The target was a protein from Micrococcaceae annotated as containing a histone acetyltransferase Rv0428c-like SH3 domain, and the sequence used may represent only one domain. Its site consisted mostly of β-strand surface, bordered by helical and loop residues, and offered a mixture of hydrophobic side chains, charged groups and exposed backbone.

Target sequence: MESDFFDTLPTGRRVVLRYRLPACEVPAGAPRYSDALGSFLGFQGASVRILTRSGEVLVPLASVTLAKEVPEAPARRRPREPYSGA

The binder was a nanobody with this starting sequence: QVQLVESGGGLVQAGGSLRLSCAASGSISSFDLVGWYRQAPGKQRELVAVITRDGTPLYADSVEGRSTISSDNAKNTVYLQLSSLKPEDTAVYYCNAEVVRRRPGEPYESYWGQGTQVTVSS

Here is the predicted structure of the unmutated complex.
């Protein structure tokens, strides 16, 4: 599913990826998911490269549970809705 | 193989400007991303600015508004204009060109220059 999304996505497009955190990085009771928001830079091995505000991150494709393109709307965006894990 | 050679680094006072150049031994238009990374002592290498095949510039948040990346495909050269330089911009700046794959496991081509030192004094 997520690989079909990336098949036609140009490099540089802005995306959000929700991904599952490894159990060793999750405190008891904390959410098991996180989001990566930024520009798609392709793949490195089996990971998706995303340029975020804090720099480039690698997100293992196998951990991605949601991927979608988001607009490049800068100022005046409403705060993101809180999300709940499964 | 493509060889990349950086130039234009040096010592500059805070608030100053530099233009970095990256000359490629072959066509840069064949790459999906061409641009600049930097590495300060004791830190991980970080993306500064890249330009996509279709000419779209992407900037790290730390340099957005203070840098301009451009390319001259006829000269196989990529430029990074840095302005309003801060001591925190001190690093070795590396040119990078890569063919980005959109599927996991596909061959990955990435080429790096030798780096050029930028030192910003306070």
């Amino acid at each position: 599913m997520e690989s079909d999304f990336f098949d036609t996505l140009p490099t540089g497009r802005r995306v959000v990826l929700r991904y599952r955190l490894p159990a060793c990085e999750v405190p008891a009771g904390a959410p098991r998911y996180s989001d990566a928001l930024g520009s798609f830079l392709g793949f490195q091995g089996a990971s998706v490269r995303i340029l975020t505000r804090s720099g480039e991150v690698l997100v293992p494709l196998a951990s991605v549970t949601l991927a979608k393109e988001v607009p490049e709307a800068p100022a005046r965006r409403r705060p993101r809705e809180p999300y709940s894990g499964a | 193989q493509v060889q990349l050679v950086e130039s234009g680094g040096g010592l500059v006072q805070a608030g100053g400007s530099l233009r970095l150049s990256c000359a490629a031994s072959g066509s840069i238009s064949s790459f999906d991303l061409v641009g600049w990374y930097r590495q300060a002592p004791g830190k991980q290498r970080e993306l500064v600015a890249v330009i996509t095949r279709d000419g779209t510039p992407l900037y790290a948040d730390s340099v957005e508004g203070r840098s301009t990346i451009s390319s001259d495909n006829a000269k196989n050269t990529v430029y990074l204009q840095l302005s309003s330089l801060k001591p925190e911009d001190t690093a070795v700046y590396y040119c990078n060109a890569e063919v980005v794959r959109r599927r996991p496991g596909e061959p990955y081509e990435s080429y790096w220059g030798q780096g050029t030192q930028v030192t910003v004094s306070s």

Every structure and every effect on binding described here was predicted by computation, not measured. Residues are numbered sequentially along each chain, not by an antibody scheme. Each candidate was made by substitution in the incumbent, the best nanobody up to that point, and was compared with it.

The first candidate carried R103F in the CDR3 loop, replacing an arginine that formed a salt bridge with target D7. Predicted binding was essentially unchanged, and the starting design remained the incumbent. The phenylalanine only grazed target F43, so the salt bridge seemed dispensable in this setting, at least with an aromatic ring in its place.

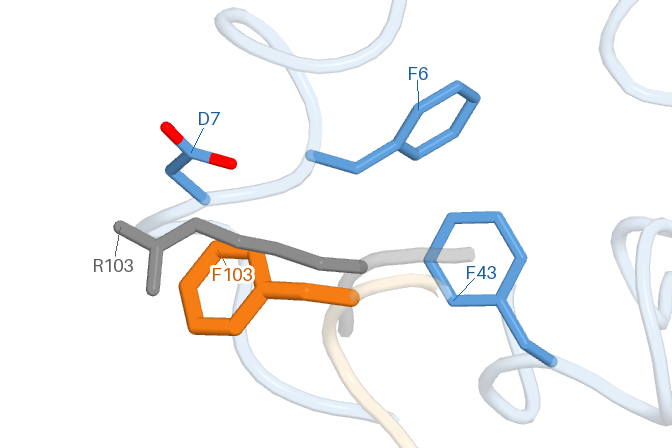
R103F, with the old side chain in gray, the new one in orange and target residues F6, D7 and F43 in blue. Each close-up shows one of several predicted models, with close polar atoms joined by dashes; the text follows the consensus of the predictions, so the two can differ.

The next candidate combined L33S in CDR1 with R102Y and Y108R in CDR3. Binder L33 had rested against target T11 and L41, while binder R102 lay against target D7 and hydrogen-bonded to the backbone of target L9. Binder Y108 had only brushed target F43, Q44 and R49. The combination underperformed in silico and was dropped. It could not be placed reliably on the target, leaving the cause open, although serine would supply little of leucine's hydrophobic surface.

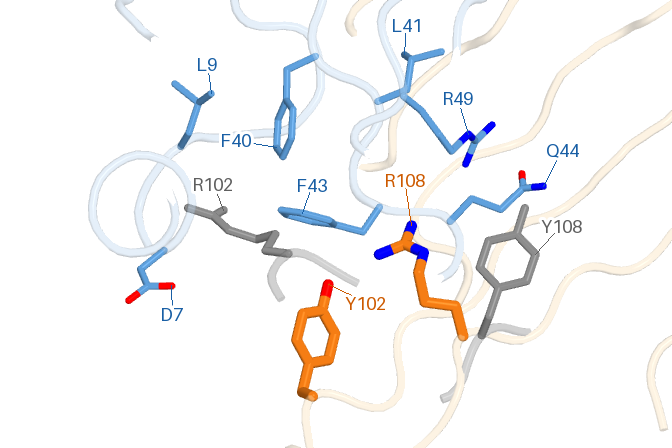
R102Y and Y108R, laid onto the incumbent's pose, with target residues including D7, L9, F43 and R49.

V100L, R102Q and P104F were then introduced together in CDR3. Besides the contacts of binder R102, they involved the valine's packing against target G42 and the proline's against target F43, A46 and L61. The result was a poorer predicted binder and was not kept. Its binding geometry was uncertain. Phenylalanine may have been too bulky for the proline's place, but no single substitution could be blamed.

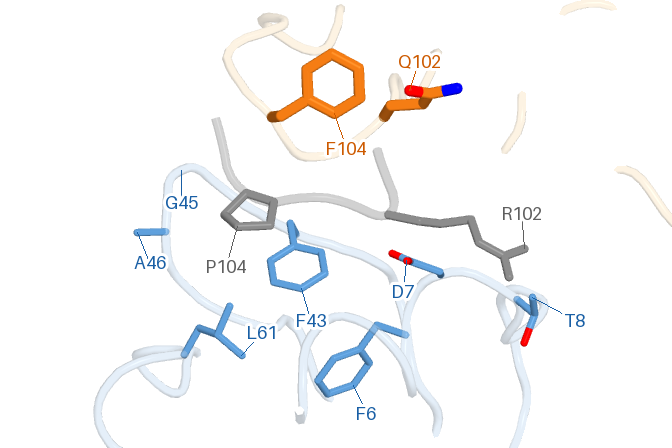
R102Q and P104F, laid onto the incumbent's pose, with target residues including D7, F43, A46 and L61.

R102L changed only the arginine that touched target D7 and the backbone of target L9. It made no appreciable difference to predicted binding, and the incumbent stood. The leucine settled against target F40, suggesting that a hydrophobic contact could roughly repay the loss of a polar one.

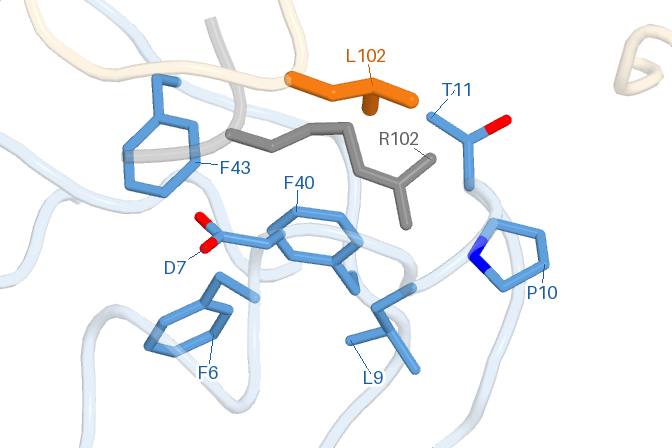
R102L among target residues including D7, L9 and F40.

In CDR2, L58F replaced a leucine lying against target G12 and S39. This substitution was predicted to weaken binding greatly and was rejected. No dependable bound arrangement emerged. Packing against glycine and serine brings a side chain close to the target's backbone, which probably left little room for a rigid aromatic ring.

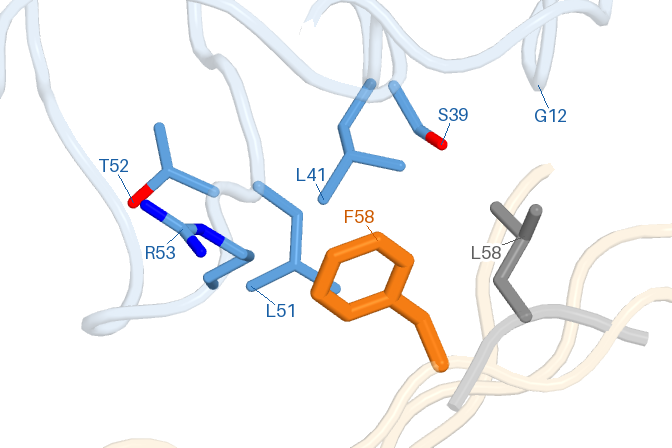
L58F beside target residues including G12, S39, L41 and L51.

Another candidate joined L33F, R102V and Y108F. The original leucine touched target T11 and L41, the arginine engaged target D7 and L9, and the tyrosine skimmed target F43, Q44 and R49. This was a much poorer predicted binder, and it too was discarded. Without a trustworthy pose, crowding by the larger residue at binder position 33 was only one possible explanation.

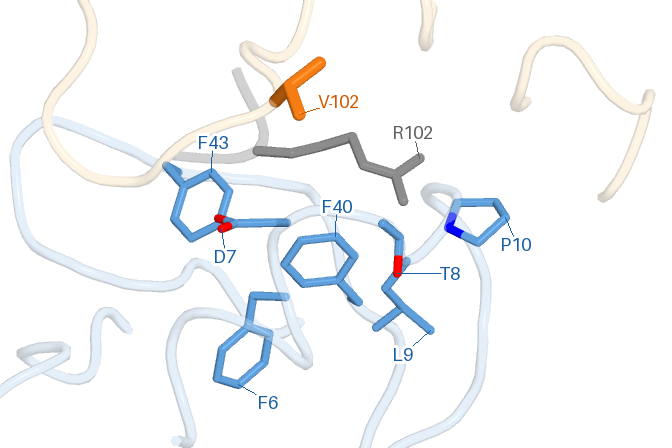
R102V with nearby target residues including D7, L9 and F40.

Y59F removed the hydroxyl from a CDR2 tyrosine that made only glancing contact with target L51. The candidate performed about as well as the incumbent in silico and did not replace it. The phenylalanine stayed just as peripheral, and binder V100 lost its packing on target G42. Neither the hydroxyl nor that packing appeared to contribute much.

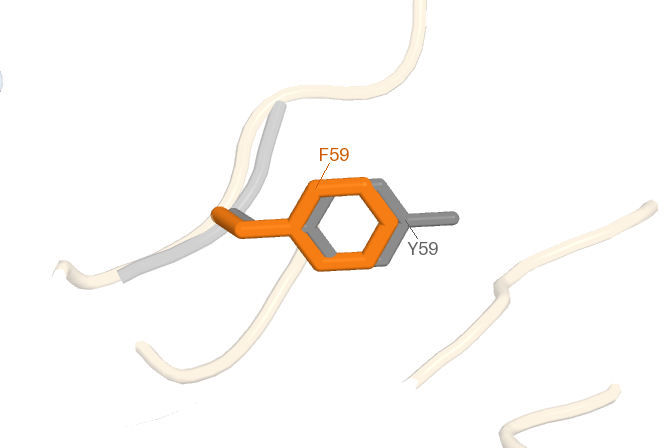
Y59F, with no target residue near enough to be drawn.

E98L put a hydrophobic side chain in place of the CDR3 glutamate that formed a salt bridge with target R49. It was predicted to weaken binding, so the glutamate stayed. The complex could not be modelled with confidence, but leucine can neither pair with a charge nor accept a side-chain hydrogen bond, and it plausibly deprived the target arginine of a partner.

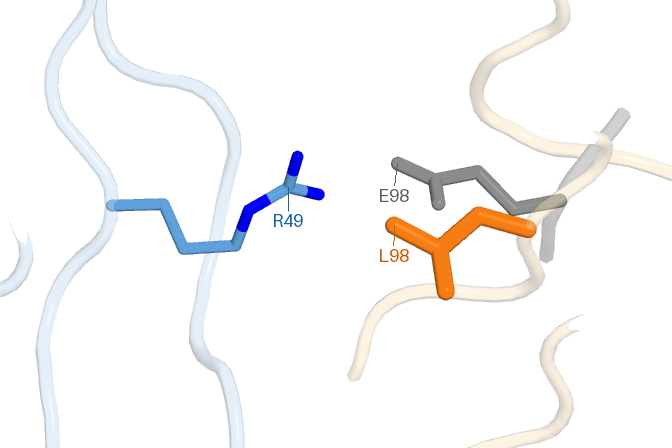
E98L beside target R49.

L33W, L58F and R103N together altered all three CDRs. The two leucines had rested on target T11 and L41 and on target G12 and S39, respectively, and the arginine had paired with target D7. The candidate underperformed badly in silico and was set aside. Its position on the target was unresolved. Since L58F alone had caused a large predicted loss, the result said little about the other two substitutions.

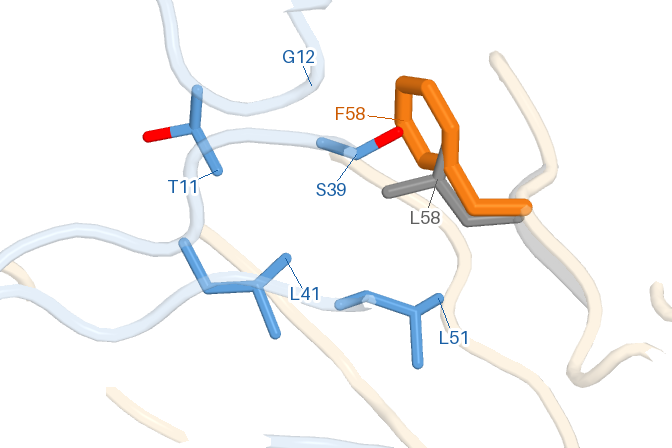
L58F, laid onto the incumbent's pose, with target T11, G12, S39, L41 and L51.

E98Q exchanged the CDR3 glutamate, the salt-bridge partner of target R49, for its neutral amide. This candidate outperformed the starting design in silico by a wide margin and became the incumbent. The glutamine hydrogen-bonded to target R49, and binder Y108 now packed against that arginine as well, while binder V100 loosened from target G42. The contacts alone did not explain why a hydrogen bond should surpass a salt bridge. One possibility is that an amide costs less to strip of water than a carboxylate while still offering the polar partner that leucine could not.

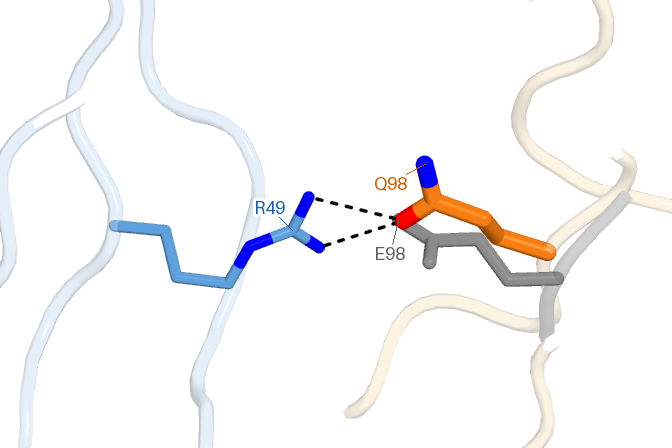
E98Q beside target R49.

With binder Q98 in place, T52H in CDR2 was combined with R102D and P104M. The threonine had lain against target T11, the arginine had engaged target D7 and the L9 backbone, and the proline had covered target F43 and L61. The three were predicted to weaken binding sharply and were not adopted. No reliable structure showed why. An aspartate near target D7 might have been repelled, but the larger histidine or the flexible methionine could also have been responsible.

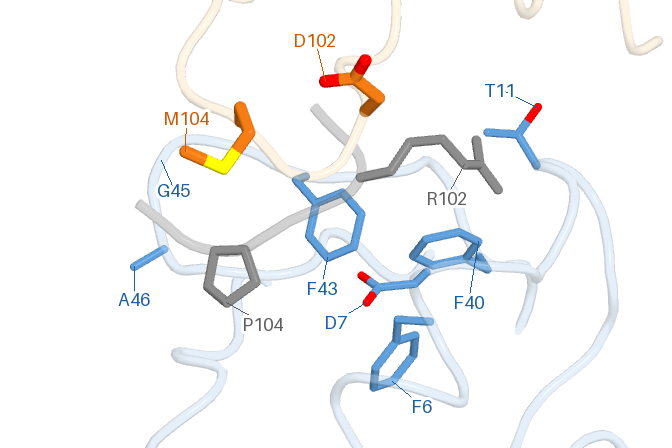
R102D and P104M with target residues including D7, F40, F43 and A46.

The following candidate brought V100I, R101Q and P104I into CDR3. In the incumbent, the valine only skimmed target T11, L41 and G42, the arginine made a main-chain hydrogen bond to the backbone of target F43, and the proline lay on target F43 and L61. This was a better predicted binder and became the incumbent, carrying E98Q with it.

Binder I100 now packed against target T11, and binder I104 against target F43, A46 and L61. Binder Q101 kept the main-chain bond, packed against target F43 and added a hydrogen bond to the backbone of target G45. Elsewhere, the nanobody's framework residue L47 gained contact with target E56, while binder G105 lost its backbone bond to target G45 and binder Y108 its packing against target R49. The branched isoleucines probably fitted the nonpolar surface well, and the glutamine suited the exposed backbone, but the credit could not be divided among them.

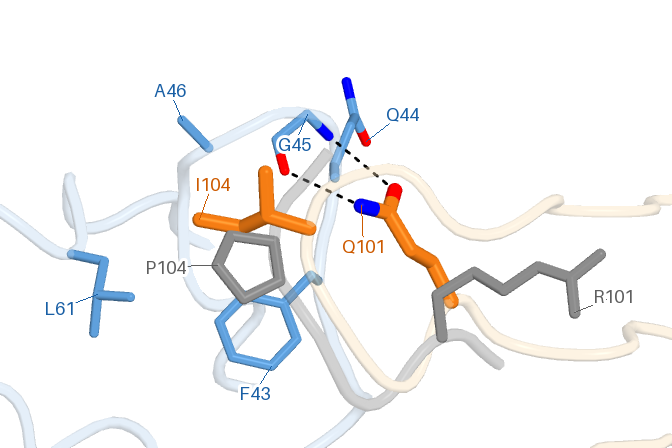
P104I and R101Q with target F43, Q44, G45, A46 and L61.

V99K placed a positive charge at a CDR3 position where valine had no persistent contact with the target. Predicted binding held level, and the valine was retained. The lysine found no lasting partner either, as might be expected of a side chain lying outside the interface.

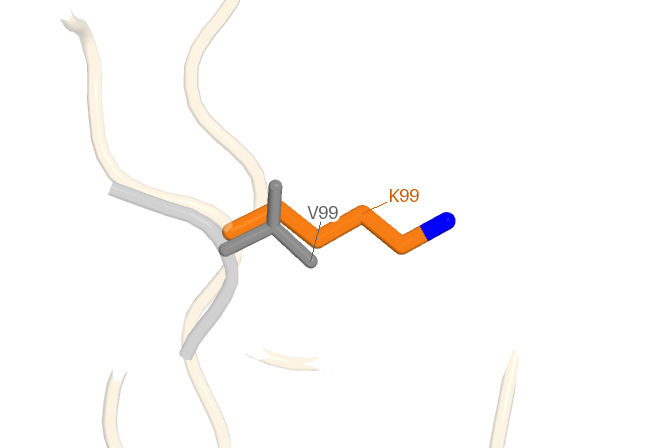
V99K, with no target residue close enough to be shown.

Q98G removed the side chain that hydrogen-bonded to target R49. The candidate was a far poorer predicted binder, so the glutamine remained. Glycine made no stable contact with the target and may also have made the loop more flexible. Taken with the leucine and glutamate variants, this suggested that target R49 was best served by a polar but uncharged partner.

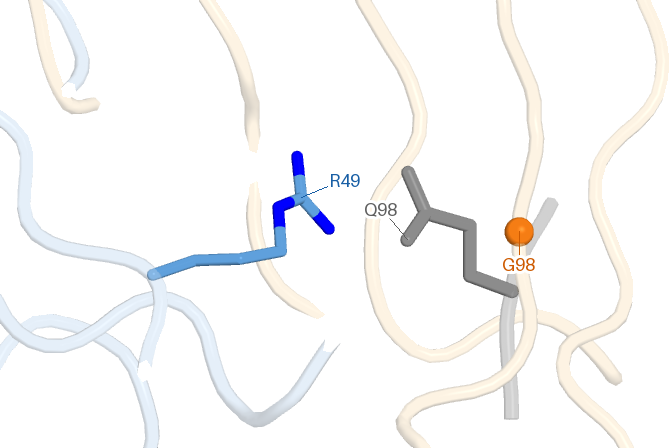
Q98G beside target R49.

R103N was next tested alone, replacing the salt-bridge partner of target D7 with a short amide. It underperformed in silico and was not kept. The asparagine only grazed target D7 and F43, and binder I104 slipped away from target L61. The missing salt bridge was unlikely to be the whole reason, because phenylalanine had been tolerated here in the starting design. A large side chain may have helped to seat the neighboring residue, or the altered loop may have depended more on the charge pair.

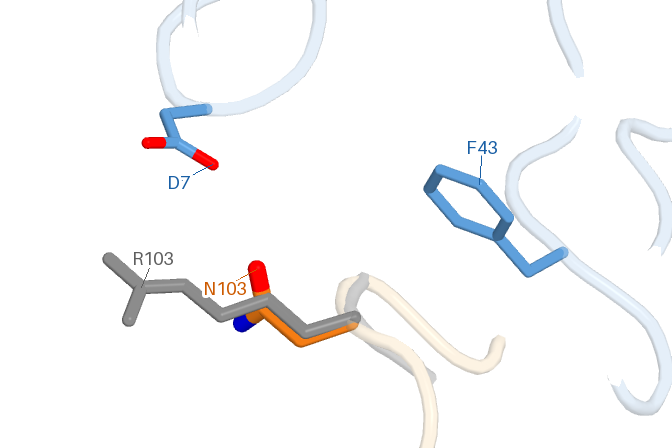
R103N with target D7 and F43.

I100N swapped the isoleucine resting on target T11 for a polar residue of similar size. The substitution was predicted to weaken binding, and the incumbent stood. The asparagine held no consistent contact, and binder R102 lost its hydrogen bonds to the backbone of target F6 and D7. A new hydrogen bond from binder Y37 to target R49 and packing of binder Y108 against target Q44 apparently did not compensate. A nonpolar side chain here may have helped to hold the rest of the loop in position.

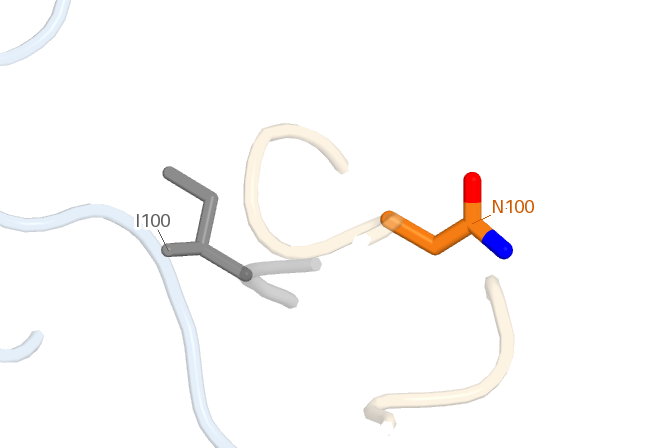
I100N, with the incumbent laid onto the new pose and no target residue near enough to be drawn.

Y59F was then repeated in the current incumbent, where the tyrosine still only brushed target L51. Once more the predicted binding was about the same, and the substitution was not carried forward. The phenylalanine made the same light contact, so the hydroxyl seemed unimportant in both backgrounds.

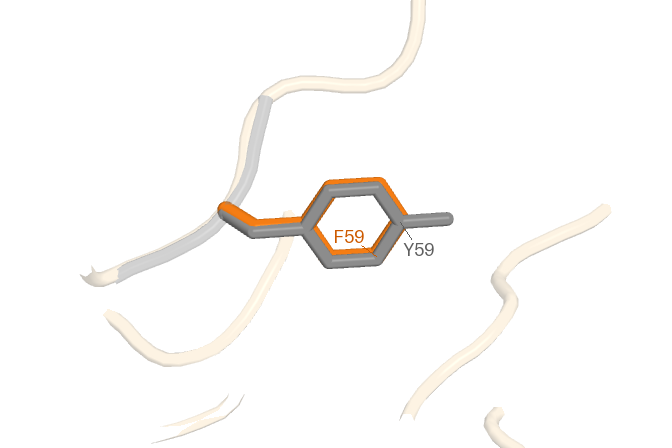
Y59F, with no target residue within drawing distance.

T52Y, R102Y and R103S were introduced together. The threonine had touched target T11, binder R102 had hydrogen-bonded to the backbone of target F6, D7 and L9, and binder R103 had paired with target D7. This candidate underperformed greatly in silico and was rejected. It had no credible bound structure, so the cause remained uncertain. Losing both arginines could have released the loop from the target's helical edge, and tyrosine may have crowded the threonine's place.

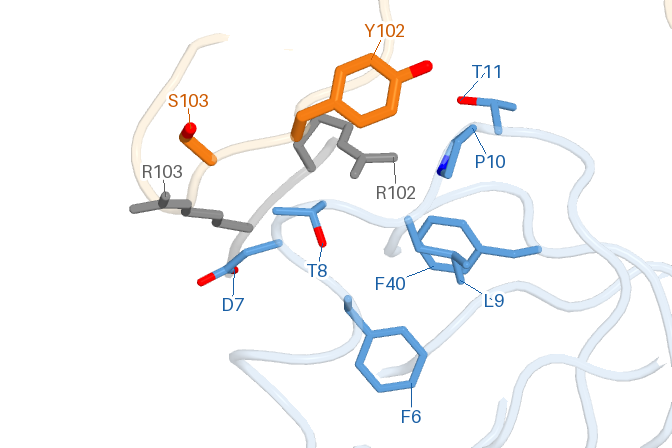
R102Y and R103S, laid onto the incumbent's pose, with target residues including F6, D7, L9 and F40.

The best design overall was therefore the incumbent carrying E98Q, V100I, R101Q and P104I. It was a far better predicted binder than the starting nanobody, although its interface was modelled with only moderate confidence.

Final sequence: QVQLVESGGGLVQAGGSLRLSCAASGSISSFDLVGWYRQAPGKQRELVAVITRDGTPLYADSVEGRSTISSDNAKNTVYLQLSSLKPEDTAVYYCNAQVIQRRIGEPYESYWGQGTQVTVSS

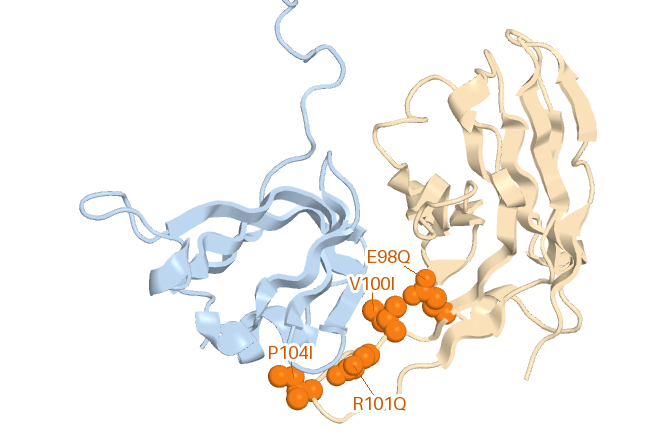
The whole final complex, with the target in pale blue, the binder in pale orange and the side chains that differ from the start as orange spheres.

Against this target, the predictions most clearly favored a neutral hydrogen-bonding side chain at binder position 98, facing target R49. Glutamine did far better than glutamate, while leucine and glycine each brought a predicted loss. Further along CDR3, they favored I100, Q101 and I104 as a set, with branched hydrophobic side chains against target T11 and the F43, A46 and L61 patch, and an amide reaching the backbone of target G45. Arginines at binder positions 102 and 103 suited target D7 and the backbone around it, although leucine at 102 and phenylalanine at 103 were each tolerated in the starting design. Asparagine at binder position 100 or 103 was best avoided.

Outside CDR3, the predictions favored leucine over an aromatic ring at binder position 58, against target G12 and S39. Keeping binder L33 and T52 beside target T11 also looked prudent, though they were changed only alongside other residues. The nanobody's framework residues Y37, L47 and D61 completed the modelled interface against target E56, L51 and R53 and were never varied, while the substitutions tried at binder positions 59 and 99 offered no predicted gain.